# Side-chain changes in a minibinder against a cyclophilin-like protein

A loop tryptophan, with its broad indole ring, is the most distinctive residue of the site on the target, a cyclophilin-like domain-containing protein from the Terrabacteria group. The site also includes charged loops and a largely hydrophobic helix. All structures and outcomes here are computed predictions, with no measurement of binding behind them.

Target sequence: MKKNRKRVLCMILAAGFLMAGCSSSDDNNTSSSSSANTPTTNASSSVPTEFIPELEVSFGRDGEPFTMNLYDNDTARAISRYVGTSDWNLPIYHYDDYENYEVMQYYDIPDRYEIPSNPETITSEKAGEVYYSAPNRIVLFYKDATVTGEYTKLGTFDATQEFVSAVENNPVVEGWSNKIVSIRPVN

Starting binder, 65 residues: NEDEDEDDMQFFFGRFRHFLGRRARELRRAGRPVTLANVFTPEDEAAFLREFAAMMQRMARRAQQ

Folding the sequences together gives this model.
């Protein structure tokens, strides 16, 4: 019977349409959540959760790892905390059909993350520079570029020939049309 | 939990939407008709159905915790 195929295909297409965001209003901002404001300033002189200013990145699930050195800012700290709760295997959809794809890539992260940003107008970039683009994009320049954007600095790679080759040779996932970048805490 | 379900949904449907968009652009560049049959072959459908079922199973398992 071919009916299940058509019904499942319609469900997938309809759900994709819903992900385009035209089917629901944003009404998740009803009534204030209860917040127990404890004005206690028990400034713990004890160590807060340590910020480790490095992440490990692979281009392809089985790719050679590279180190991203993070700036010490609110954006990098927030991203590092989210990565620290789970490994990110982020899809790369536009690796050969996005404007400037020869020098840059971007990676969408979950929309639910609350990540502060402090964007600057950036008009030129060096190979290895990594930026955050609100509301949910990590942007890598793996070659020198002159792309204008509103970006918050996130980190840097050492843009060796090996790094550039790893970005370019990242395989398309078999049976799919995307590549993967894996981001994980340093052990 | 519901946060992980939301992430699964975002990634799956984002991947599906971008796959279709990429196929349509490839067809246009090749001068071929953009139709459902050309954009989304039976092999593609089988692969996406397997991934959709796997996602639904992960969501169901989380709901049982």
């Amino acid at each position: 019977m071919k009916k299940n195929r058509k019904r499942v295909l319609c469900m997938i297409l309809a759900a994709g349409f819903l992900m385009a965001g035209c089917s629901s209003s944003d009404d998740n901002n009803t009534s204030s959540s209860s917040s127990a404001n404890t004005p206690t300033t028990n400034a713990s002189s004890s160590v807060p959760t340590e910020f480790i200013p490095e992440l490990e990145v692979s281009f392809g699930r089985d790719g050679e790892p590279f180190t991203m050195n993070l700036y010490d800012n609110d954006t990098a700290r927030a991203i590092s905390r989210y990565v620290g709760t789970s490994d990110w295997n982020l899809p790369i959809y536009h690796y050969d059909d996005y404007e400037n794809y020869e020098v840059m890539q971007y990676y969408d992260i979950p929309d639910r993350y609350e990540i502060p940003s402090n964007p600057e107008t950036i008009t030129s970039e060096k190979a290895g520079e990594v930026y955050y683009s609100a509301p949910n994009r990590i942007v890598l320049f793996y070659k020198d570029a002159t792309v204008t954007g509103e970006y918050t600095k996130l980190g840097t790679f050492d843009a060796t020939q090996e790094f550039v080759s790893a970005v370019e040779n990242n395989p398309v996932v078999e049976g799919w049309s995307n590549k993967i970048v894996s981001i994980r805490p340093v052990n | 939990n519901e946060d992980e379900d939301e992430d699964d949904m975002q990634f799956f449907f984002g991947r599906f939407r971008h796959f279709l968009g990429r196929r349509a652009r490839e067809l246009r560049r090749a001068g071929r008709p953009v139709t459902l049959a050309n954009v989304f072959t039976p092999e593609d459908e089988a692969a996406f159905l397997r991934e959709f079922a796997a996602m639904m199973q992960r969501m169901a398992r989380r709901a049982q915790q």

The binder meets the target with two helices and their connecting loop, and both helices touch that tryptophan, target Trp176. Each candidate is made from the best design so far and compared with it.

## F12W and H18V

In the binder's first helix, Phe12 rests against target Trp176, while His18 touches target Tyr93 and hydrogen-bonds to His94. Changing both is expected to reduce affinity. The candidate cannot be placed reliably, and either the larger ring or the loss of histidine could be responsible.

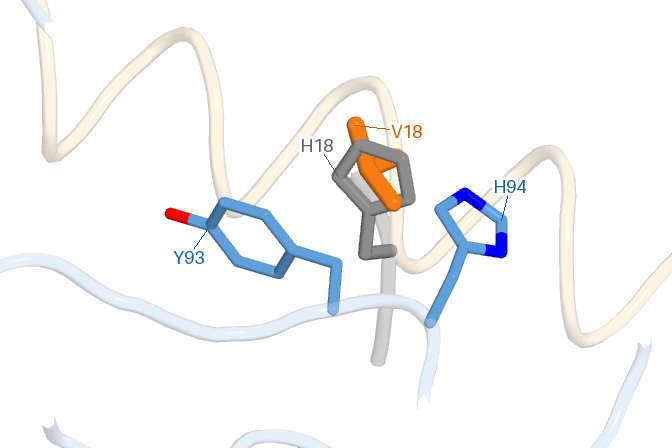
H18V beside target Tyr93 and His94, with the old side chain gray, the new one orange and target residues blue. Each close-up shows one of several predicted models, with close polar atoms joined by dashes; the text follows the consensus of the predictions, so the two can differ.

## D3L and Q10E

Binder Asp3 forms a salt bridge with target Arg112, and binder Gln10 hydrogen-bonds to the backbone of target Asp111. Reduced affinity is expected, and the binding geometry becomes uncertain. Leucine cannot form the bridge, and glutamate may be repelled by Asp111.

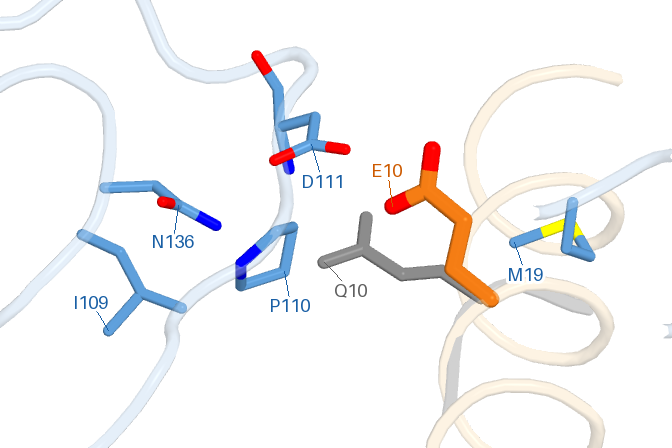
Q10E, overlaid on the earlier pose, near target Ile109, Pro110 and Asp111.

## D7Y and R15W

Binder Asp7 touches target Pro110 and pairs with Arg112, while binder Arg15 lies against target Tyr93, Trp176 and Asn178. The aromatic replacements are expected to reduce affinity. No dependable pose emerges, perhaps because a charge pair is lost or the rings fit poorly.

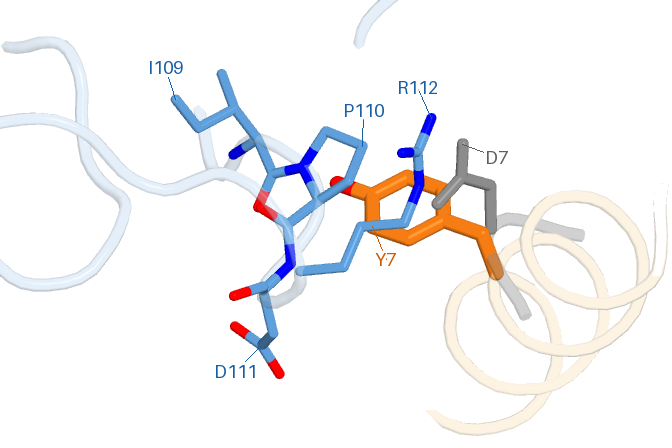
D7Y, overlaid on the earlier pose, near target Pro110 and Arg112.

## H18I

This candidate changes only binder His18, the neighbor of target Tyr93 and His94. Isoleucine is expected to reduce affinity, so the starting design stays. Its contacts are unresolved, but like valine it is β-branched and lacks a hydrogen-bonding side chain, which may suit neither the helix nor the target loop.

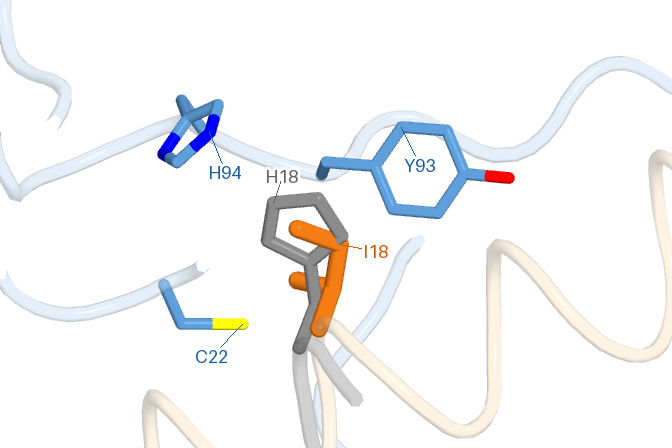
H18I beside target Tyr93 and His94.

## F13W

Phe13, in the binder's first helix, touches Ala15 and Met19 of the target helix. Tryptophan is expected to enhance affinity greatly, making this the best design so far. The binder shifts, bringing its Trp13 against target Ile12 and its Phe11 against target Ile109. The larger ring probably seats the binder better on the hydrophobic helix.

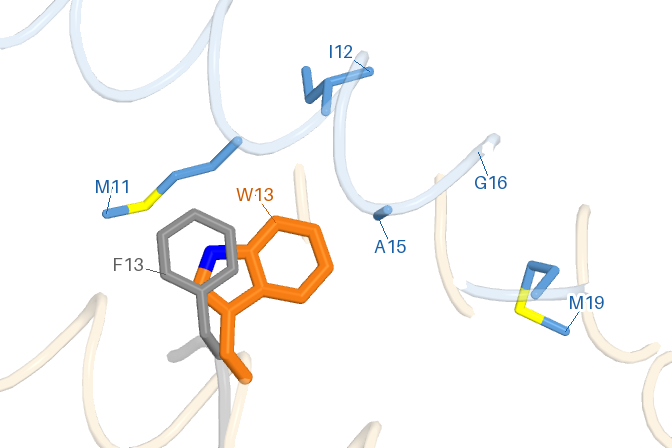
F13W with target Ile12, Ala15 and Met19.

## E6Y and A47E

Binder Glu6 only grazes target Arg112, as Ala47 in the binder's second helix does target Gly175. Together the changes are expected to enhance affinity, and both are carried forward. In a shifted pose, Tyr6 hydrogen-bonds to target Asp111 and lies along Arg112, while Glu47 meets target Gly175 and Trp176. Binder Phe16 also reaches Trp176. The gain plausibly comes from turning marginal contacts into fuller ones.

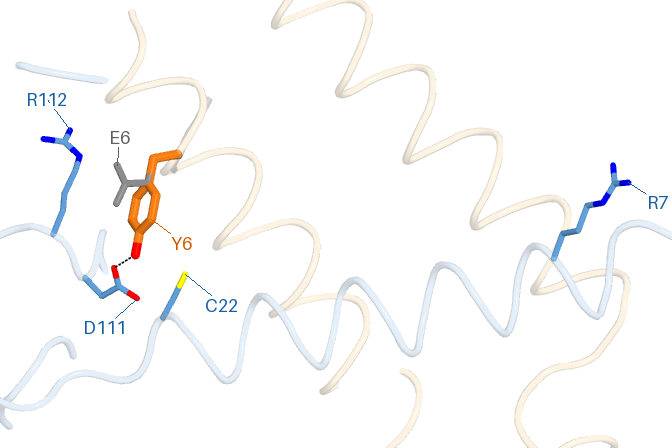
E6Y beside target Asp111 and Arg112.

## F11W and F40I

Binder Phe11 sits among target Leu90, Pro91, Ile109 and Pro110, and Phe40 in the binder's loop covers target Val8, Leu9 and Ile12. A large reduction in affinity is expected, with no reliable placement of the binder. Tryptophan may crowd the first patch, or isoleucine may cover too little of the second.

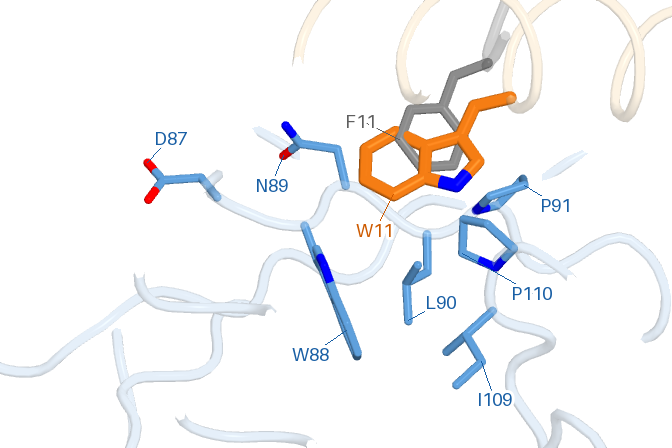
F11W among target Leu90, Pro91, Ile109 and Pro110.

## E47G

Binder Glu47 lies against target Gly175 and Trp176. Glycine is expected to leave affinity about the same, and Glu47 stays. The position loses steady contact with the target, and binder Phe40 leaves target Leu9. This tolerance suggests that Tyr6 supplies more of the earlier paired gain.

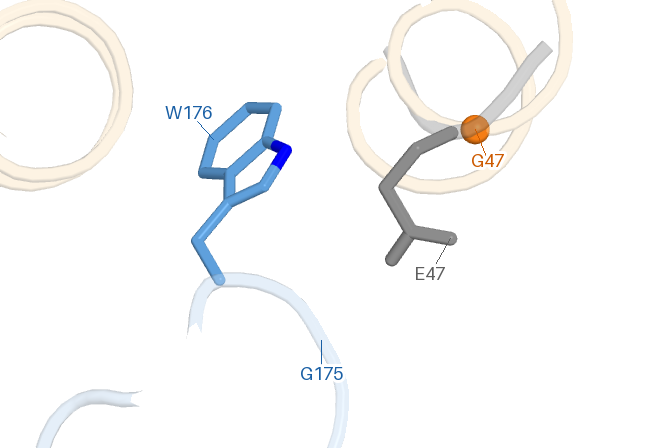
E47G beside target Gly175 and Trp176.

## R22M

Arg22, in the binder's first helix, bridges to target Asp96 and Asp97, touches Tyr95 and hydrogen-bonds to the Tyr93 backbone. The change is expected to reduce affinity. Methionine makes no lasting contact, and binder His18 trades its bond to target His94 for one to the Tyr93 backbone. This acidic loop appears to favor a positive partner.

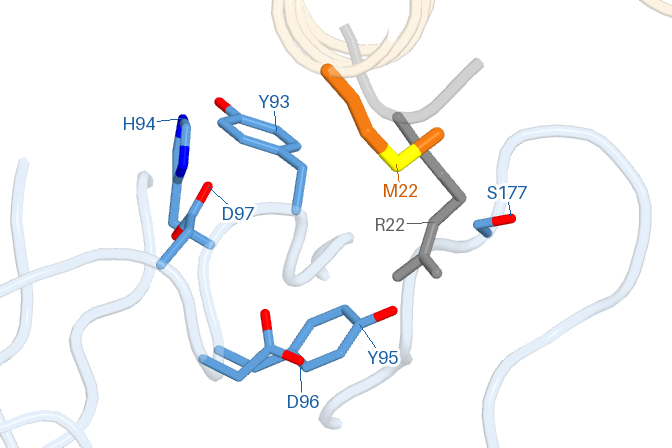
R22M near target Tyr93, Tyr95, Asp96 and Asp97.

## F11L and E45Q

Binder Phe11 occupies the patch around target Pro91 and Pro110, while Glu45 in the second helix pairs with target Arg5 and touches Val8. These changes are expected to reduce affinity sharply, leaving the pose undefined. Both candidates that replace Phe11 fare badly, hinting that phenylalanine fits best, although each carries a second change.

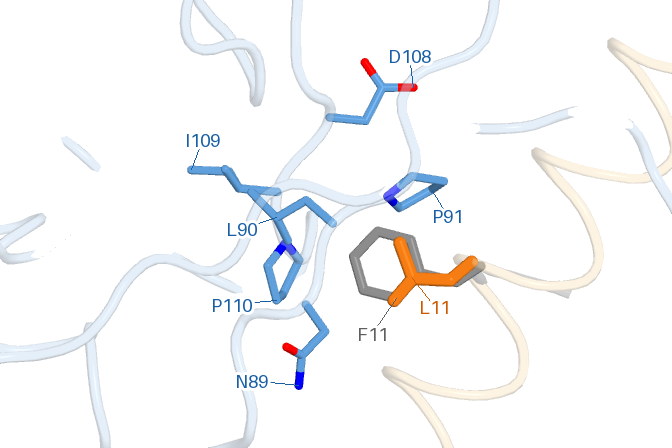
F11L, overlaid on the earlier pose, among target Leu90, Pro91, Ile109 and Pro110.

## A37Q and E51Q

Ala37 in the binder's loop brushes target Arg5, and Glu51 in its second helix rests on target Trp176. Enhanced affinity is expected, and both glutamines join the best design so far. Each keeps its predecessor's contact, while binder Phe11 loses target Leu90, so the contacts do not explain the gain.

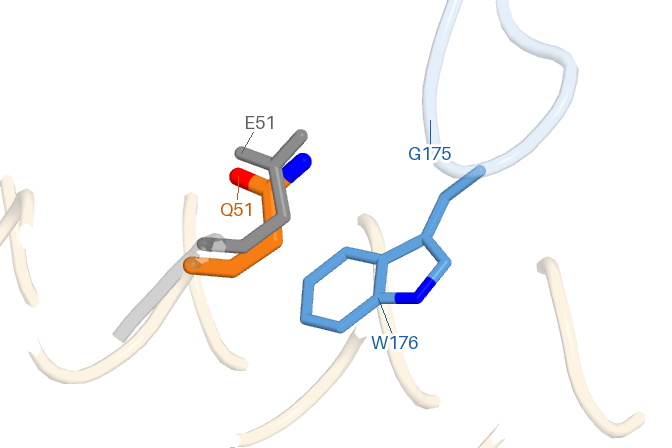
E51Q beside target Gly175 and Trp176.

## D7E and R25L

Toward opposite ends of the binder's first helix, Asp7 pairs with target Arg112 and Arg25 with target Asp97. This candidate is expected to reduce affinity greatly. Glu7 keeps its bridge and Leu25 finds target Tyr98, but the pose shifts and binder Arg22 loses its bonds to target Asp96 and the Tyr93 backbone. A looser hold on the acidic loop is a likely cause, though the longer Glu7 may contribute.

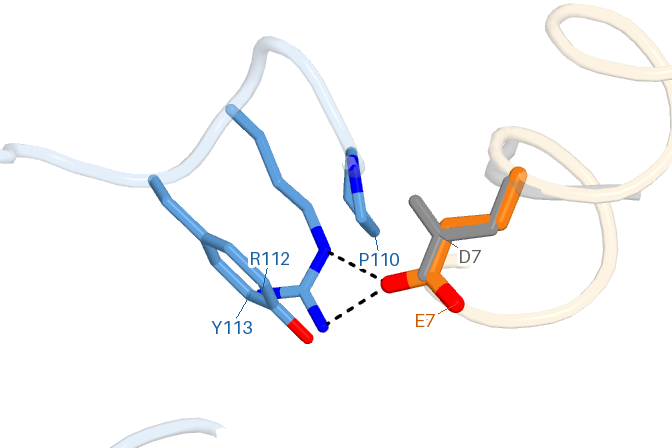
D7E near target Pro110, Arg112 and Tyr113.

## Y6W and Q10K

Binder Tyr6 hydrogen-bonds to target Asp111, and binder Gln10 to the backbone of target Ile109 and Asp111. Replacing them is expected to reduce affinity steeply. No trustworthy pose results, possibly because tryptophan lacks the tyrosine hydroxyl, or because lysine cannot both donate and accept hydrogen bonds as an amide does.

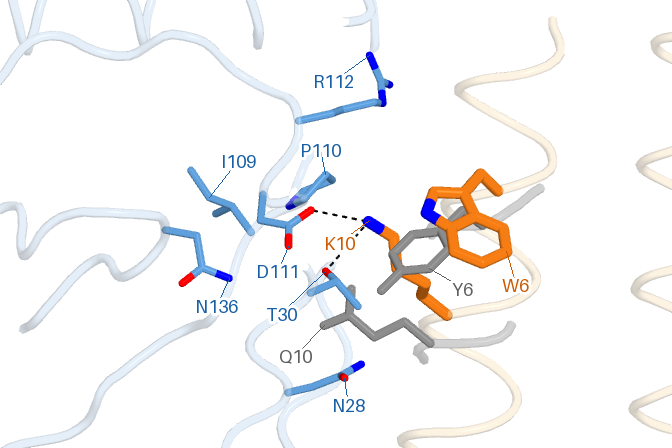
Y6W and Q10K near target Ile109, Pro110, Asp111 and Arg112.

## W13L and R25T

Binder Trp13 now spans target Ile12, Ala15 and Gly16, while binder Arg25 pairs with target Asp97. Greatly reduced affinity is expected. The binder shifts, its Leu13 merely skims target Met11, and its Thr25 has no stable partner. Leucine is probably too small for this shallow surface, but the lost salt bridge may matter as much.

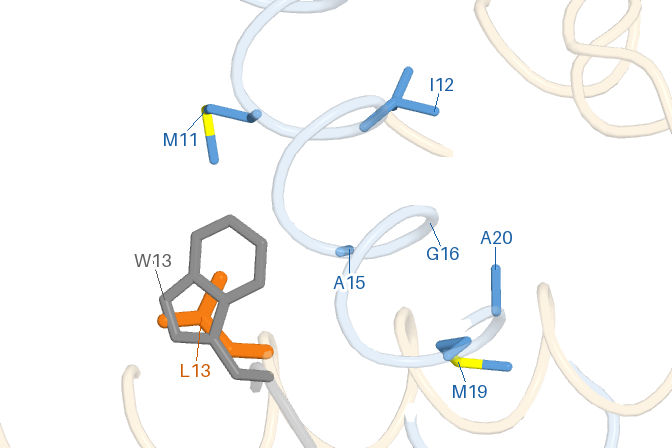
W13L with target Met11, Ile12, Ala15 and Gly16.

## D7N and F12E

Binder Asp7 pairs with target Arg112, and binder Phe12 leans on target Trp176. The two changes are expected to reduce affinity by a wide margin. The new contacts cannot be assigned, but either neutralizing the aspartate or swapping an aromatic ring for a charge could account for the loss.

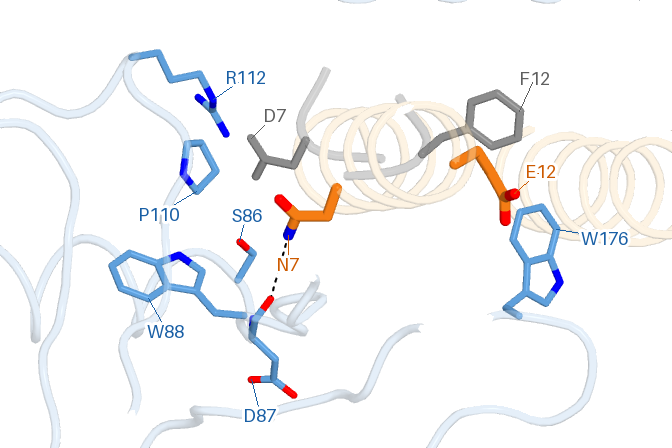
D7N and F12E with target Pro110, Arg112 and Trp176.

## The design with E6Y, F13W, A37Q, A47E and E51Q

The best design overall combines these five changes, which together are expected to enhance affinity greatly over the start.

Final sequence: NEDEDYDDMQFFWGRFRHFLGRRARELRRAGRPVTLQNVFTPEDEAEFLRQFAAMMQRMARRAQQ

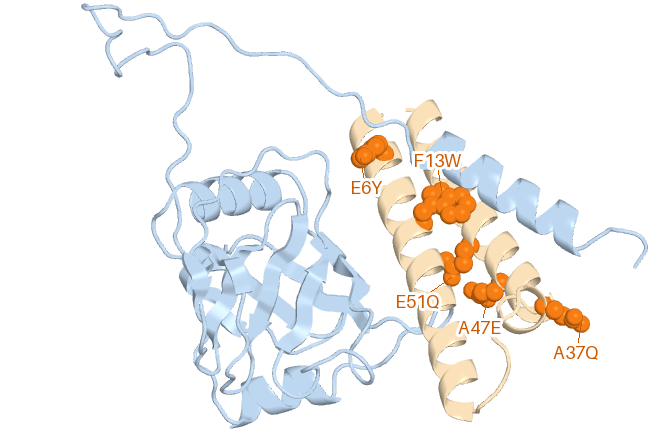
The final complex, with the target pale blue, the binder pale orange and side chains that differ from the start as orange spheres.

## What the target wants from a binder

The predictions favor aromatic side chains against the target's hydrophobic surfaces. The clearest case is tryptophan at binder position 13, facing the target helix. Binder Phe11 between target Pro91 and Pro110, Phe12 on target Trp176 and Phe40 on the target helix also appear worth keeping, though that evidence comes from paired changes. Beside Trp176, binder position 47 tolerates losing its side chain, and position 51 accepts neutral glutamine.

On the target's loops, the predictions favor matched polar partners. Binder Asp3 and Asp7 face target Arg112, binder Tyr6 and Gln10 hydrogen-bond around target Asp111, and binder Arg22 and Arg25 meet target Asp96 and Asp97. Binder His18 suits target Tyr93 and His94. Single changes argue against isoleucine at position 18 and methionine at 22. Paired changes caution more tentatively against resizing Phe11, shrinking Trp13 or removing the charges at positions 3, 7 and 25.